The target is an acylphosphatase from Bacteroidota, with this sequence: MKKTISIFVSGKVQGVCYRQSTKSRAIEFGITGFVQNLKNGNVHIIATGTDLQLSQLIEWCRHGPDAAIVQNVEVTEIPLQEFDSFKIIRF

The starting binder is a nanobody of 123 residues: EVQLLESGGGEVQPGGSLRLSCAASGFTGTVLSSSWYRQAPGKQREWVSTIYMDGRTDYAESVKGRFTISRDNAKNTLYLQMSSLRAEDTAVYYCAKVYYDPSFDDDEDNAYWGQGTLVTVKP

Predicted starting complex, target first:
């Protein structure tokens, strides 16, 4: 069964290809949703997939790309949302 | 067609309160975040507050404790309750909403903006 989670990632996570790497890993794992930079310096991810798919993404988020320094990963389950792809959202 | 319409602006004395509204129409997709921005004369547009899809809220430091962002999903309306207003809060206030749109490329701006509503805090 699919579920949707909200992930907030803090640390040195902007300007280090975090969003692009997240998109690549999400597609590899079969996850849909999006990733965006926040004004407070954090990265926000909404991801929909199976428990196994989502746990793979969460584990990757704890490390991030080589240039990132991840300090915290907050995960919250939210009501199921369906997406047709995984996108980077720019605002 | 998506339209965002702000209202509730006006003139107010220092220390006063106003509630801004942003009504959205013409779109039935998923709202990813909703924000308020403001632009004072001669200054760049600055972020004020955001409410995210999961209900979490964030505020610029200059307005924490004085402004509250909220929404009414049944009315498709975003609110900004402003209290303890100061002269430096004088600005045109804009709402912005980010929608999931599968036709947008990663590099495209994903936000829709309102026309703004003027808030003037008298000296």
């Amino acid at each position: 069964m699919k579920k949707t989670i909200s992930i907030f990632v803090s640390g040195k996570v902007q300007g280090v290809c975090y969003r692009q790497s997240t998109k690549s890993r999400a597609i590899e794992f079969g996850i849909t949703g999006f990733v965006q930079n926040l004004k407070n310096g954090n990265v926000h991810i909404i991801a929909t997939g199976t428990d196994l798919q989502l746990s793979q993404l969460i584990e990757w988020c704890r490390h991030g790309p080589d240039a990132a320094i991840v300090q915290n990963v907050e995960v919250t389950e939210i009501p199921l949302q369906e997406f047709d792809s995984f996108k980077i959202i720019r605002f | 067609e998506v339209q965002l319409l702000e209202s509730g602006g006006g003139e107010v004395q220092p220390g006063g309160s106003l509630r801004l509204s942003c009504a959205a129409s013409g779109f039935t997709g998923t709202v990813l975040s909703s924000s308020w921005y403001r632009q004072a004369p001669g200054k760049q547009r600055e972020w004020v507050s955001t409410i995210y899809m999961d209900g979490r809220t964030d505020y610029a430091e200059s307005v924490k404790g004085r402004f509250t962002i909220s929404r009414d999903n049944a009315k498709n309306t975003l609110y900004l309750q402003m209290s303890s207003l100061r002269a430096e809060d004088t600005a045109v206030y804009y709402c912005a909403k980010v929608y999931y749109d599968p036709s947008f490329d990663d590099d495209e701006d994903n936000a829709y903006w309102g026309q703004g509503t003027l808030v003037t805090v008298k000296p």

The site spans the target's strands and neighboring loops. It offers hydrophobic side chains, including F8, F34, F83, I89 and F91, among polar ones such as E74, Q81, D84 and K87. The nanobody meets it with all three CDR loops and part of its framework. Residues are numbered sequentially along each chain, not by an antibody scheme.

However plausible they seem, the structures and binding effects described here are computed, not measured. Each variant is built on the running best, initially the starting binder, and compared with it.

Q: In the binder's CDR3, A96 rests against target F91, while Y100 lies against target F83 and hydrogen-bonds to target D84. Would you expect A96->V/Y100->D to loosen the binder's hold?

A: Yes, the predicted hold loosens, and the variant is set aside. It has no reliable modelled pose. Trading an aromatic ring for a negative charge beside target D84 may be unfavorable, but the valine could also contribute.

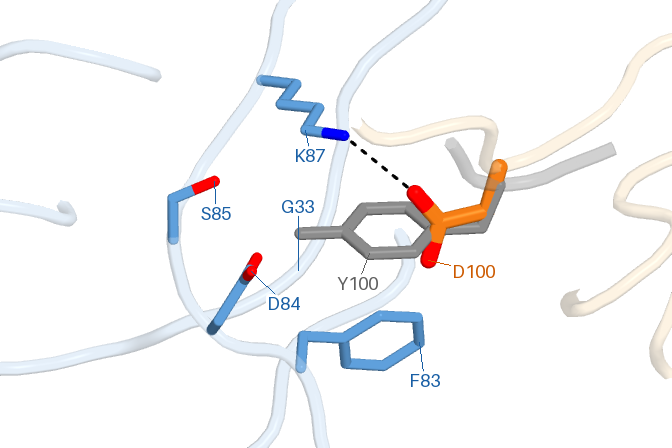
Y100->D is shown near target F83, D84 and K87, with the old side chain in gray, the new one in orange and target residues in blue. These views use one predicted model apiece and draw its polar contacts as dashes; the text goes by what most predictions agree on, which may be fewer bonds.

Q: Binder E108, in CDR3, only grazes target R90. What does E108->Q do to binding?

A: Nothing notable; predicted binding holds steady, and the running best stays. Glutamine grazes the same arginine, which suggests that the charge at this peripheral position matters little.

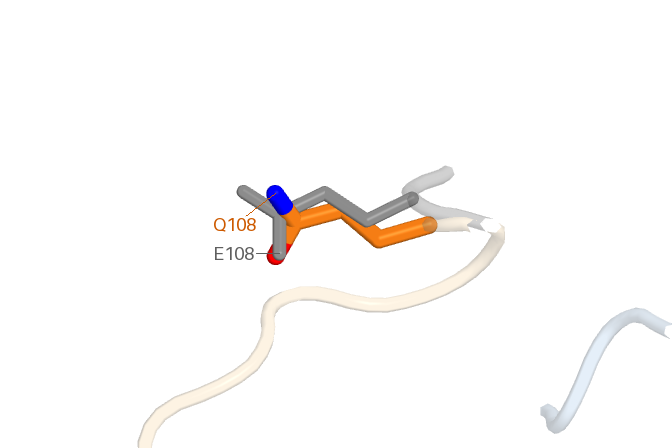
E108->Q is shown with no target residue close enough to draw.

Q: Binder Y100 contacts target F83 and D84, while N110, also in CDR3, touches target I89 and hydrogen-bonds to the backbone of target R90. Should I prioritize Y100->D/N110->V when choosing which binders to make?

A: No, deprioritize it; predicted binding falls sharply, and no trustworthy pose emerges. Aspartate lacks the tyrosine's ring, and valine cannot form side-chain hydrogen bonds. Either loss could matter, and neither substitution is tested alone.

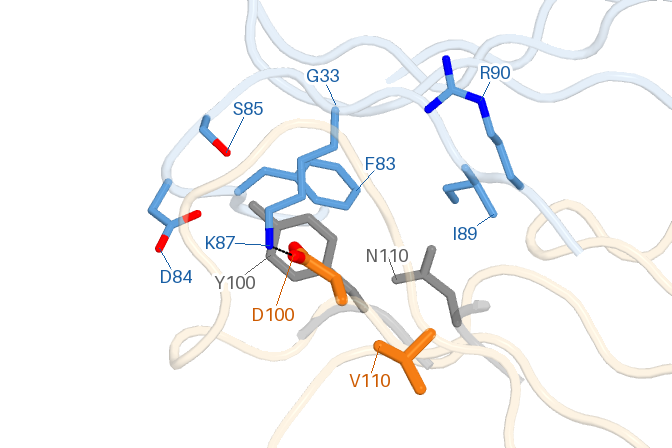
Y100->D/N110->V is shown with target F83, D84, I89 and R90.

Q: In CDR2, binder R56 lies against target F8 and forms a salt bridge with target E74. Would you expect R56->G to loosen the hold?

A: Yes, the computed hold loosens, so arginine stays. The new pose is uncertain, but glycine has no side chain to cover a ring or pair with an acid, which probably explains the loss.

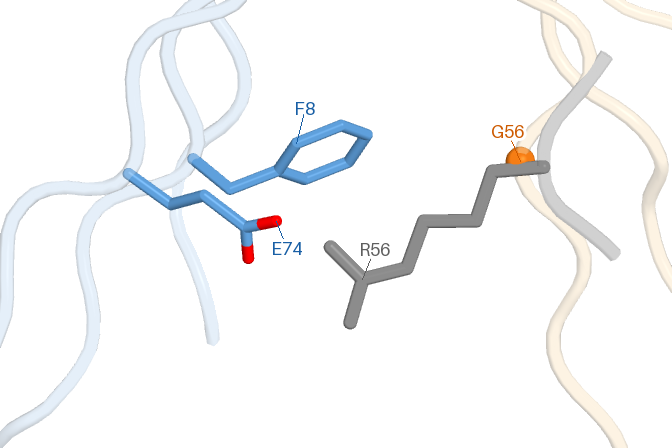
R56->G is shown with target F8 and E74.

Q: Also in CDR2, binder Y52 sits against target F8 and L38, and binder D58 hydrogen-bonds to target N40. What does Y52->F/D58->T do to binding?

A: It weakens predicted binding, and the pair is dropped. The variant cannot be placed on the target with confidence. Phenylalanine keeps the ring, so the cost may come from the missing hydroxyl, a disturbed bond to target N40, or both.

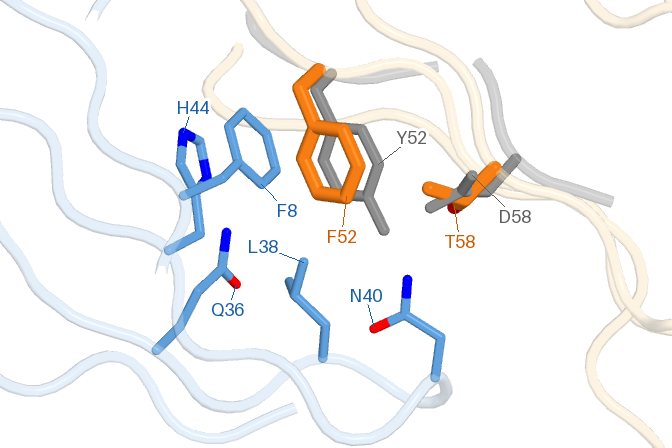
Y52->F/D58->T is shown with target F8, L38 and N40.

Q: Binder T30, in CDR1, hydrogen-bonds to target Q81. Should I prioritize T30->Q?

A: There is no particular reason to; predicted binding is about the same, and the substitution is not kept. Glutamine also bonds to target Q81, so one polar contact seems simply to replace another.

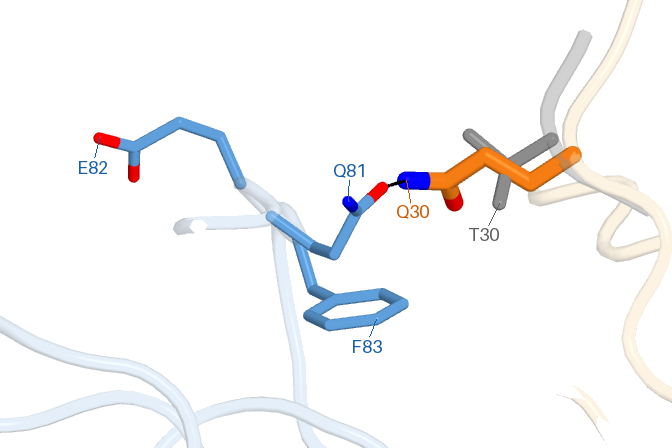
T30->Q is shown with target Q81, E82 and F83.

Q: Binder L32, in CDR1, nestles against target F34 and I89, and the backbone of binder P102, in CDR3, hydrogen-bonds to target K87. Would you expect L32->I/P102->S to loosen the hold?

A: No, the predicted hold tightens greatly, and this variant becomes the running best. I32 keeps the same hydrophobic partners, while S102 hydrogen-bonds to target D84. Binder Y100 gains contact with target F34 and a hydrogen bond to the backbone of target S85, and binder D106 gains a salt bridge with target K87.

Removing the rigid proline may let CDR3 settle more closely, or isoleucine's branching may fit the patch better. Because the substitutions arrive together, neither can take the credit alone.

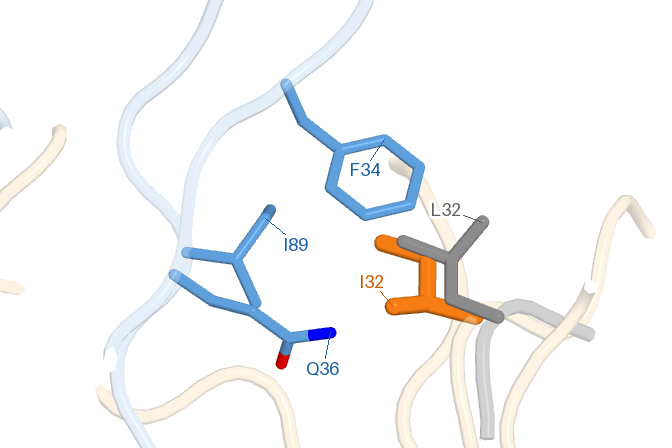
L32->I is shown with target F34, Q36 and I89.

Q: Binder S102 now hydrogen-bonds to target D84. What does S102->Y do to binding?

A: Nothing notable is predicted, so serine stays. Tyrosine leans against target D84 without the hydrogen bond. Target K87 loses its salt bridge with binder D106 but gains a bond to the backbone of binder D101, and these exchanges may roughly cancel.

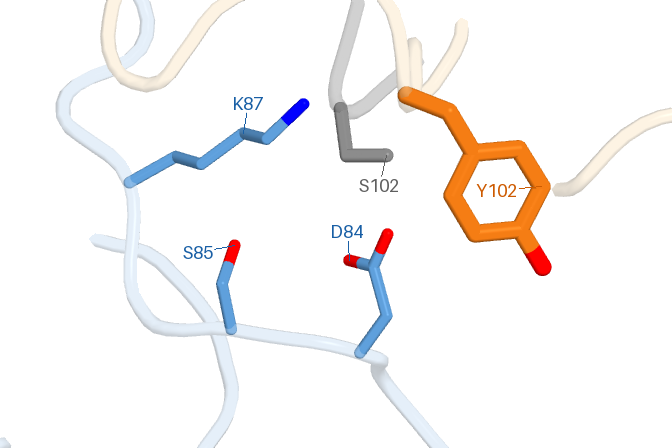
S102->Y is shown with target D84, S85 and K87.

Q: Binder I32 sits against target F34 and I89. Should I prioritize I32->E?

A: No, deprioritize it; computed binding falls steeply, and isoleucine stays. There is no dependable pose to inspect, but a carboxylate would probably have to shed water against these hydrophobic residues, with no opposite charge to compensate.

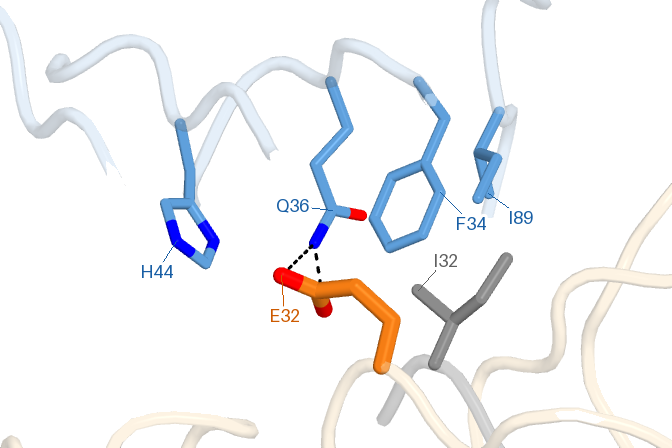
I32->E is shown with target F34, Q36, H44 and I89.

Q: Would you expect S102->N, which replaces the binder serine bonded to target D84, to loosen the hold?

A: No, the modelled hold is essentially unchanged, as is the running best. Asparagine preserves the bond, and binder M53 gains contact with target Q81. Target K87 trades its links to binder F104 and D106 for one to the backbone of binder D101. With serine, tyrosine and asparagine faring alike, position 102 appears tolerant.

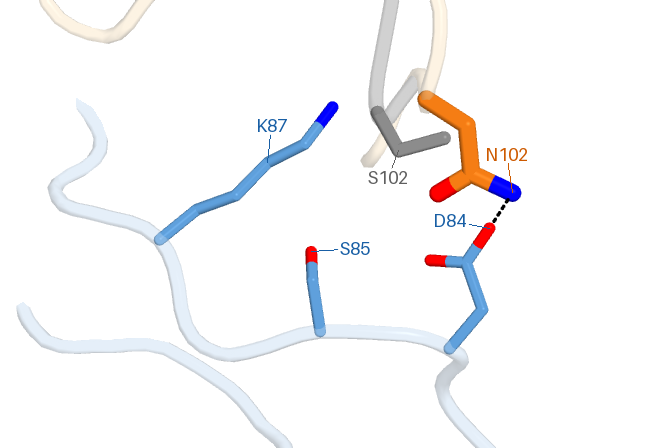
S102->N is shown with target D84, S85 and K87.

Q: Binder D54, in CDR2, hydrogen-bonds to target S6 and touches target F8. Binder D106, in CDR3, forms salt bridges with target K23 and K87 and hydrogen bonds with target I88 and R90. What does D54->G/D106->K do to binding?

A: Surprisingly little; predicted binding holds steady, and the pair is not carried forward. G54 only brushes target I78, and K106 only brushes target K87. Binder D107 now meets target I88, and the backbone of binder D101 bonds to target K87. The loop may compensate, though the contacts do not fully explain why so much can be lost so cheaply.

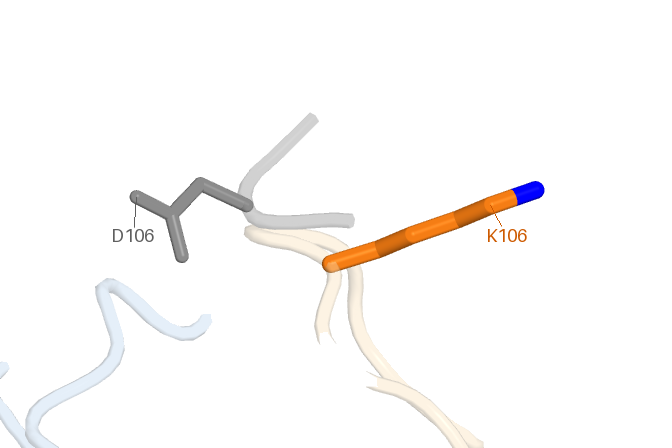
D106->K is shown with the old binder laid onto the new pose and no target residue close enough to draw.

Q: In the running best, binder T30 makes only glancing contact with target Q81. Should I prioritize T30->I?

A: Yes, prioritize it; predicted binding rises, and I30 joins the running best. Isoleucine lies against target Q81 and F83, and binder M53 also gains contact with that glutamine. Since polar Q30 makes no difference in the starting binder, the benefit probably comes from nonpolar surface reaching the phenylalanine.

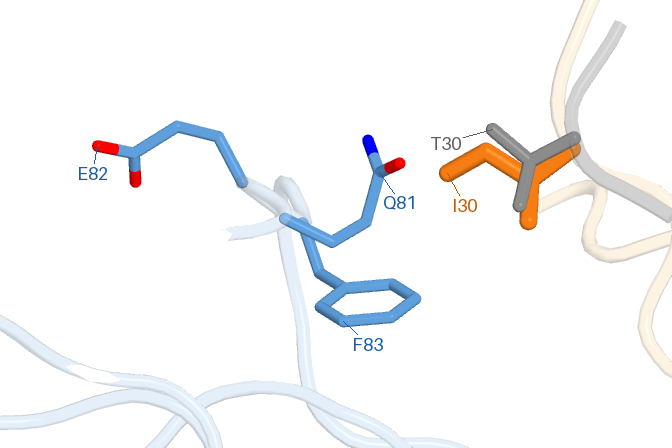
T30->I is shown with target Q81, E82 and F83.

Q: Binder D101, in CDR3, scarcely reaches target K87. Would you expect D101->Y to loosen the hold?

A: No, the predicted hold is about the same, and aspartate stays. Y101 bonds to target K87 through its backbone, which requires no aromatic ring. Binder M53 loses contact with target Q81, and binder D106 loses its salt bridge with target K87, so contacts seem merely to be reshuffled.

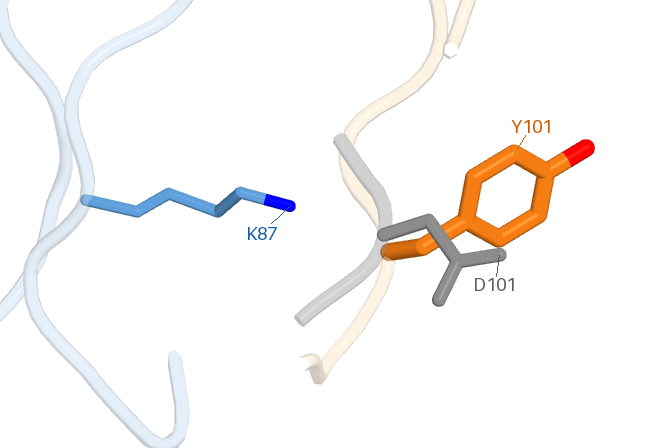
D101->Y is shown with target K87.

Q: Binder A111, in CDR3, rests against target F91. What does A111->G do to binding?

A: It strengthens predicted binding, and G111 enters the running best. Glycine itself hardly meets target F91, but binder D109 now lies against that residue. Removing the methyl group may give the loop the room or flexibility to fit around the ring.

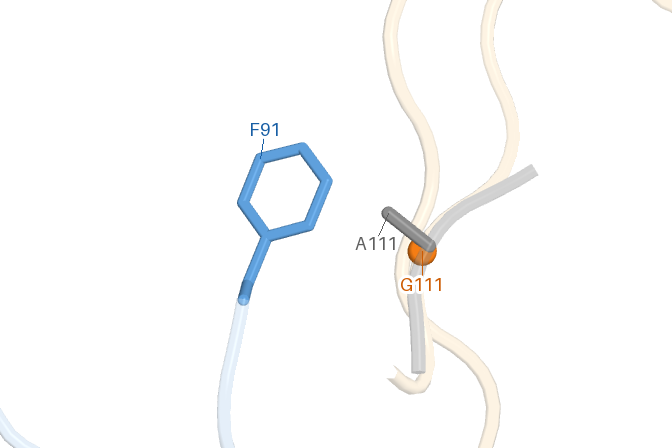
A111->G is shown with target F91.

Q: Binder A96 touches target F91, while binder Y100 now lies against target F34, F83 and K87 and hydrogen-bonds to target D84 and S85. Should I prioritize A96->Y/Y100->V?

A: No, deprioritize it; predicted binding falls a long way. V100 touches only target I89, and Y96, despite its size, just skims target F91. Binder Y37 loses contacts with target K39 and F91, and binder D58 loses packing against target N40. New contacts from binder Y52, F104 and D107 evidently do not compensate.

Every variant lacking Y100 fares worse, which suggests that it is an anchor. Each also carries another substitution, however, and here crowding at position 96 may share the blame.

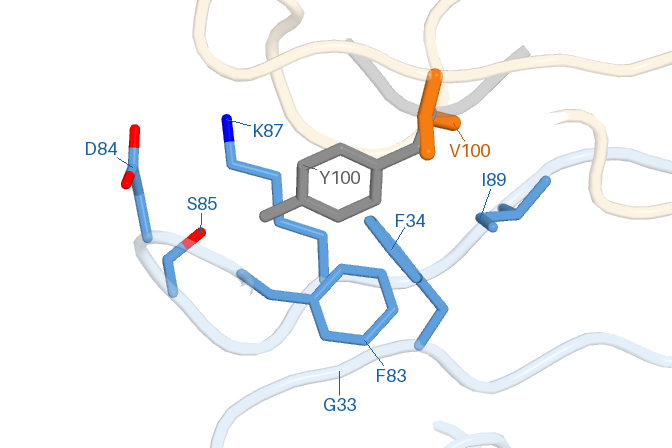
Y100->V is shown with target F34, F83, D84, S85, K87 and I89.

Q: With I30 and G111 in place, binder I32 still sits against target F34 and I89. Would you expect I32->E to loosen the hold in this setting?

A: Yes, the computed hold again loosens greatly, and isoleucine stays. Glutamate touches target F34 and hydrogen-bonds to target Q36, but no longer reaches target I89. Binder Y37 also loses its bond to target K39. The new polar contact apparently cannot repay the cost of putting a charge on a hydrophobic patch.

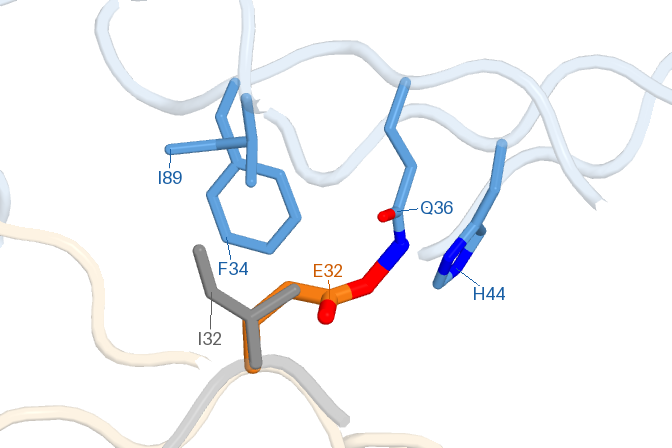
I32->E is shown with target F34, Q36, H44 and I89.

Q: Binder G111 has only slight contact with target F91. What does G111->Y do to binding?

A: It weakens predicted binding, so glycine stays. Tyrosine does lie against target F91, and the backbone of binder D101 gains a bond to target K87. However, binder D109 and N110 lose their packing against target F91 and I89, respectively, and binder D106 loses its salt bridge with target K87. Glycine outperforms both alanine and tyrosine, suggesting that a side chain here hinders the fit of its neighbors.

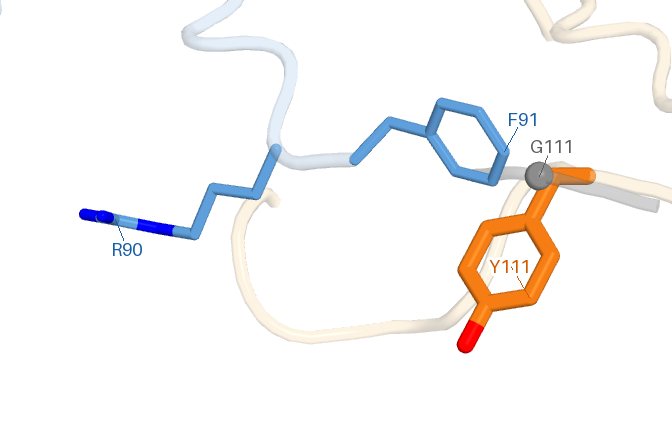
G111->Y is shown with target R90 and F91.

The best design overall carries T30->I/L32->I/P102->S/A111->G. It is predicted to bind far better than the start, and its interface is modelled with confidence.

Its sequence is: EVQLLESGGGEVQPGGSLRLSCAASGFTGIVISSSWYRQAPGKQREWVSTIYMDGRTDYAESVKGRFTISRDNAKNTLYLQMSSLRAEDTAVYYCAKVYYDSSFDDDEDNGYWGQGTLVTVKP

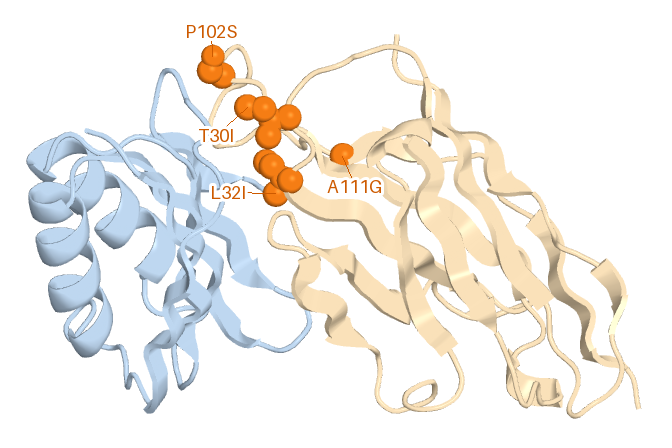
The whole final complex is shown with the target in pale blue, the binder in pale orange and the side chains that differ from the start as orange spheres.

Against this target, the predictions favor branched hydrophobic side chains in CDR1, with I30 on target Q81 and F83, and I32 on target F34 and I89. In CDR2 they favor R56, which both covers target F8 and pairs with target E74. In CDR3 they favor glycine at 111, beside target F91. On the weaker evidence of paired substitutions, they also support keeping the binder's aromatic Y52 and Y100, polar D58 and N110, and small A96.

Binder positions 101, 102 and 108 tolerate the replacements tried, though proline at 102 may be best avoided. Even the well-connected binder residues D54 and D106 can be replaced together with little predicted effect. The predictions argue against a negative charge at binder position 32, removing the side chain at 56, adding bulk at 111 and, probably, giving up the tyrosine at 100.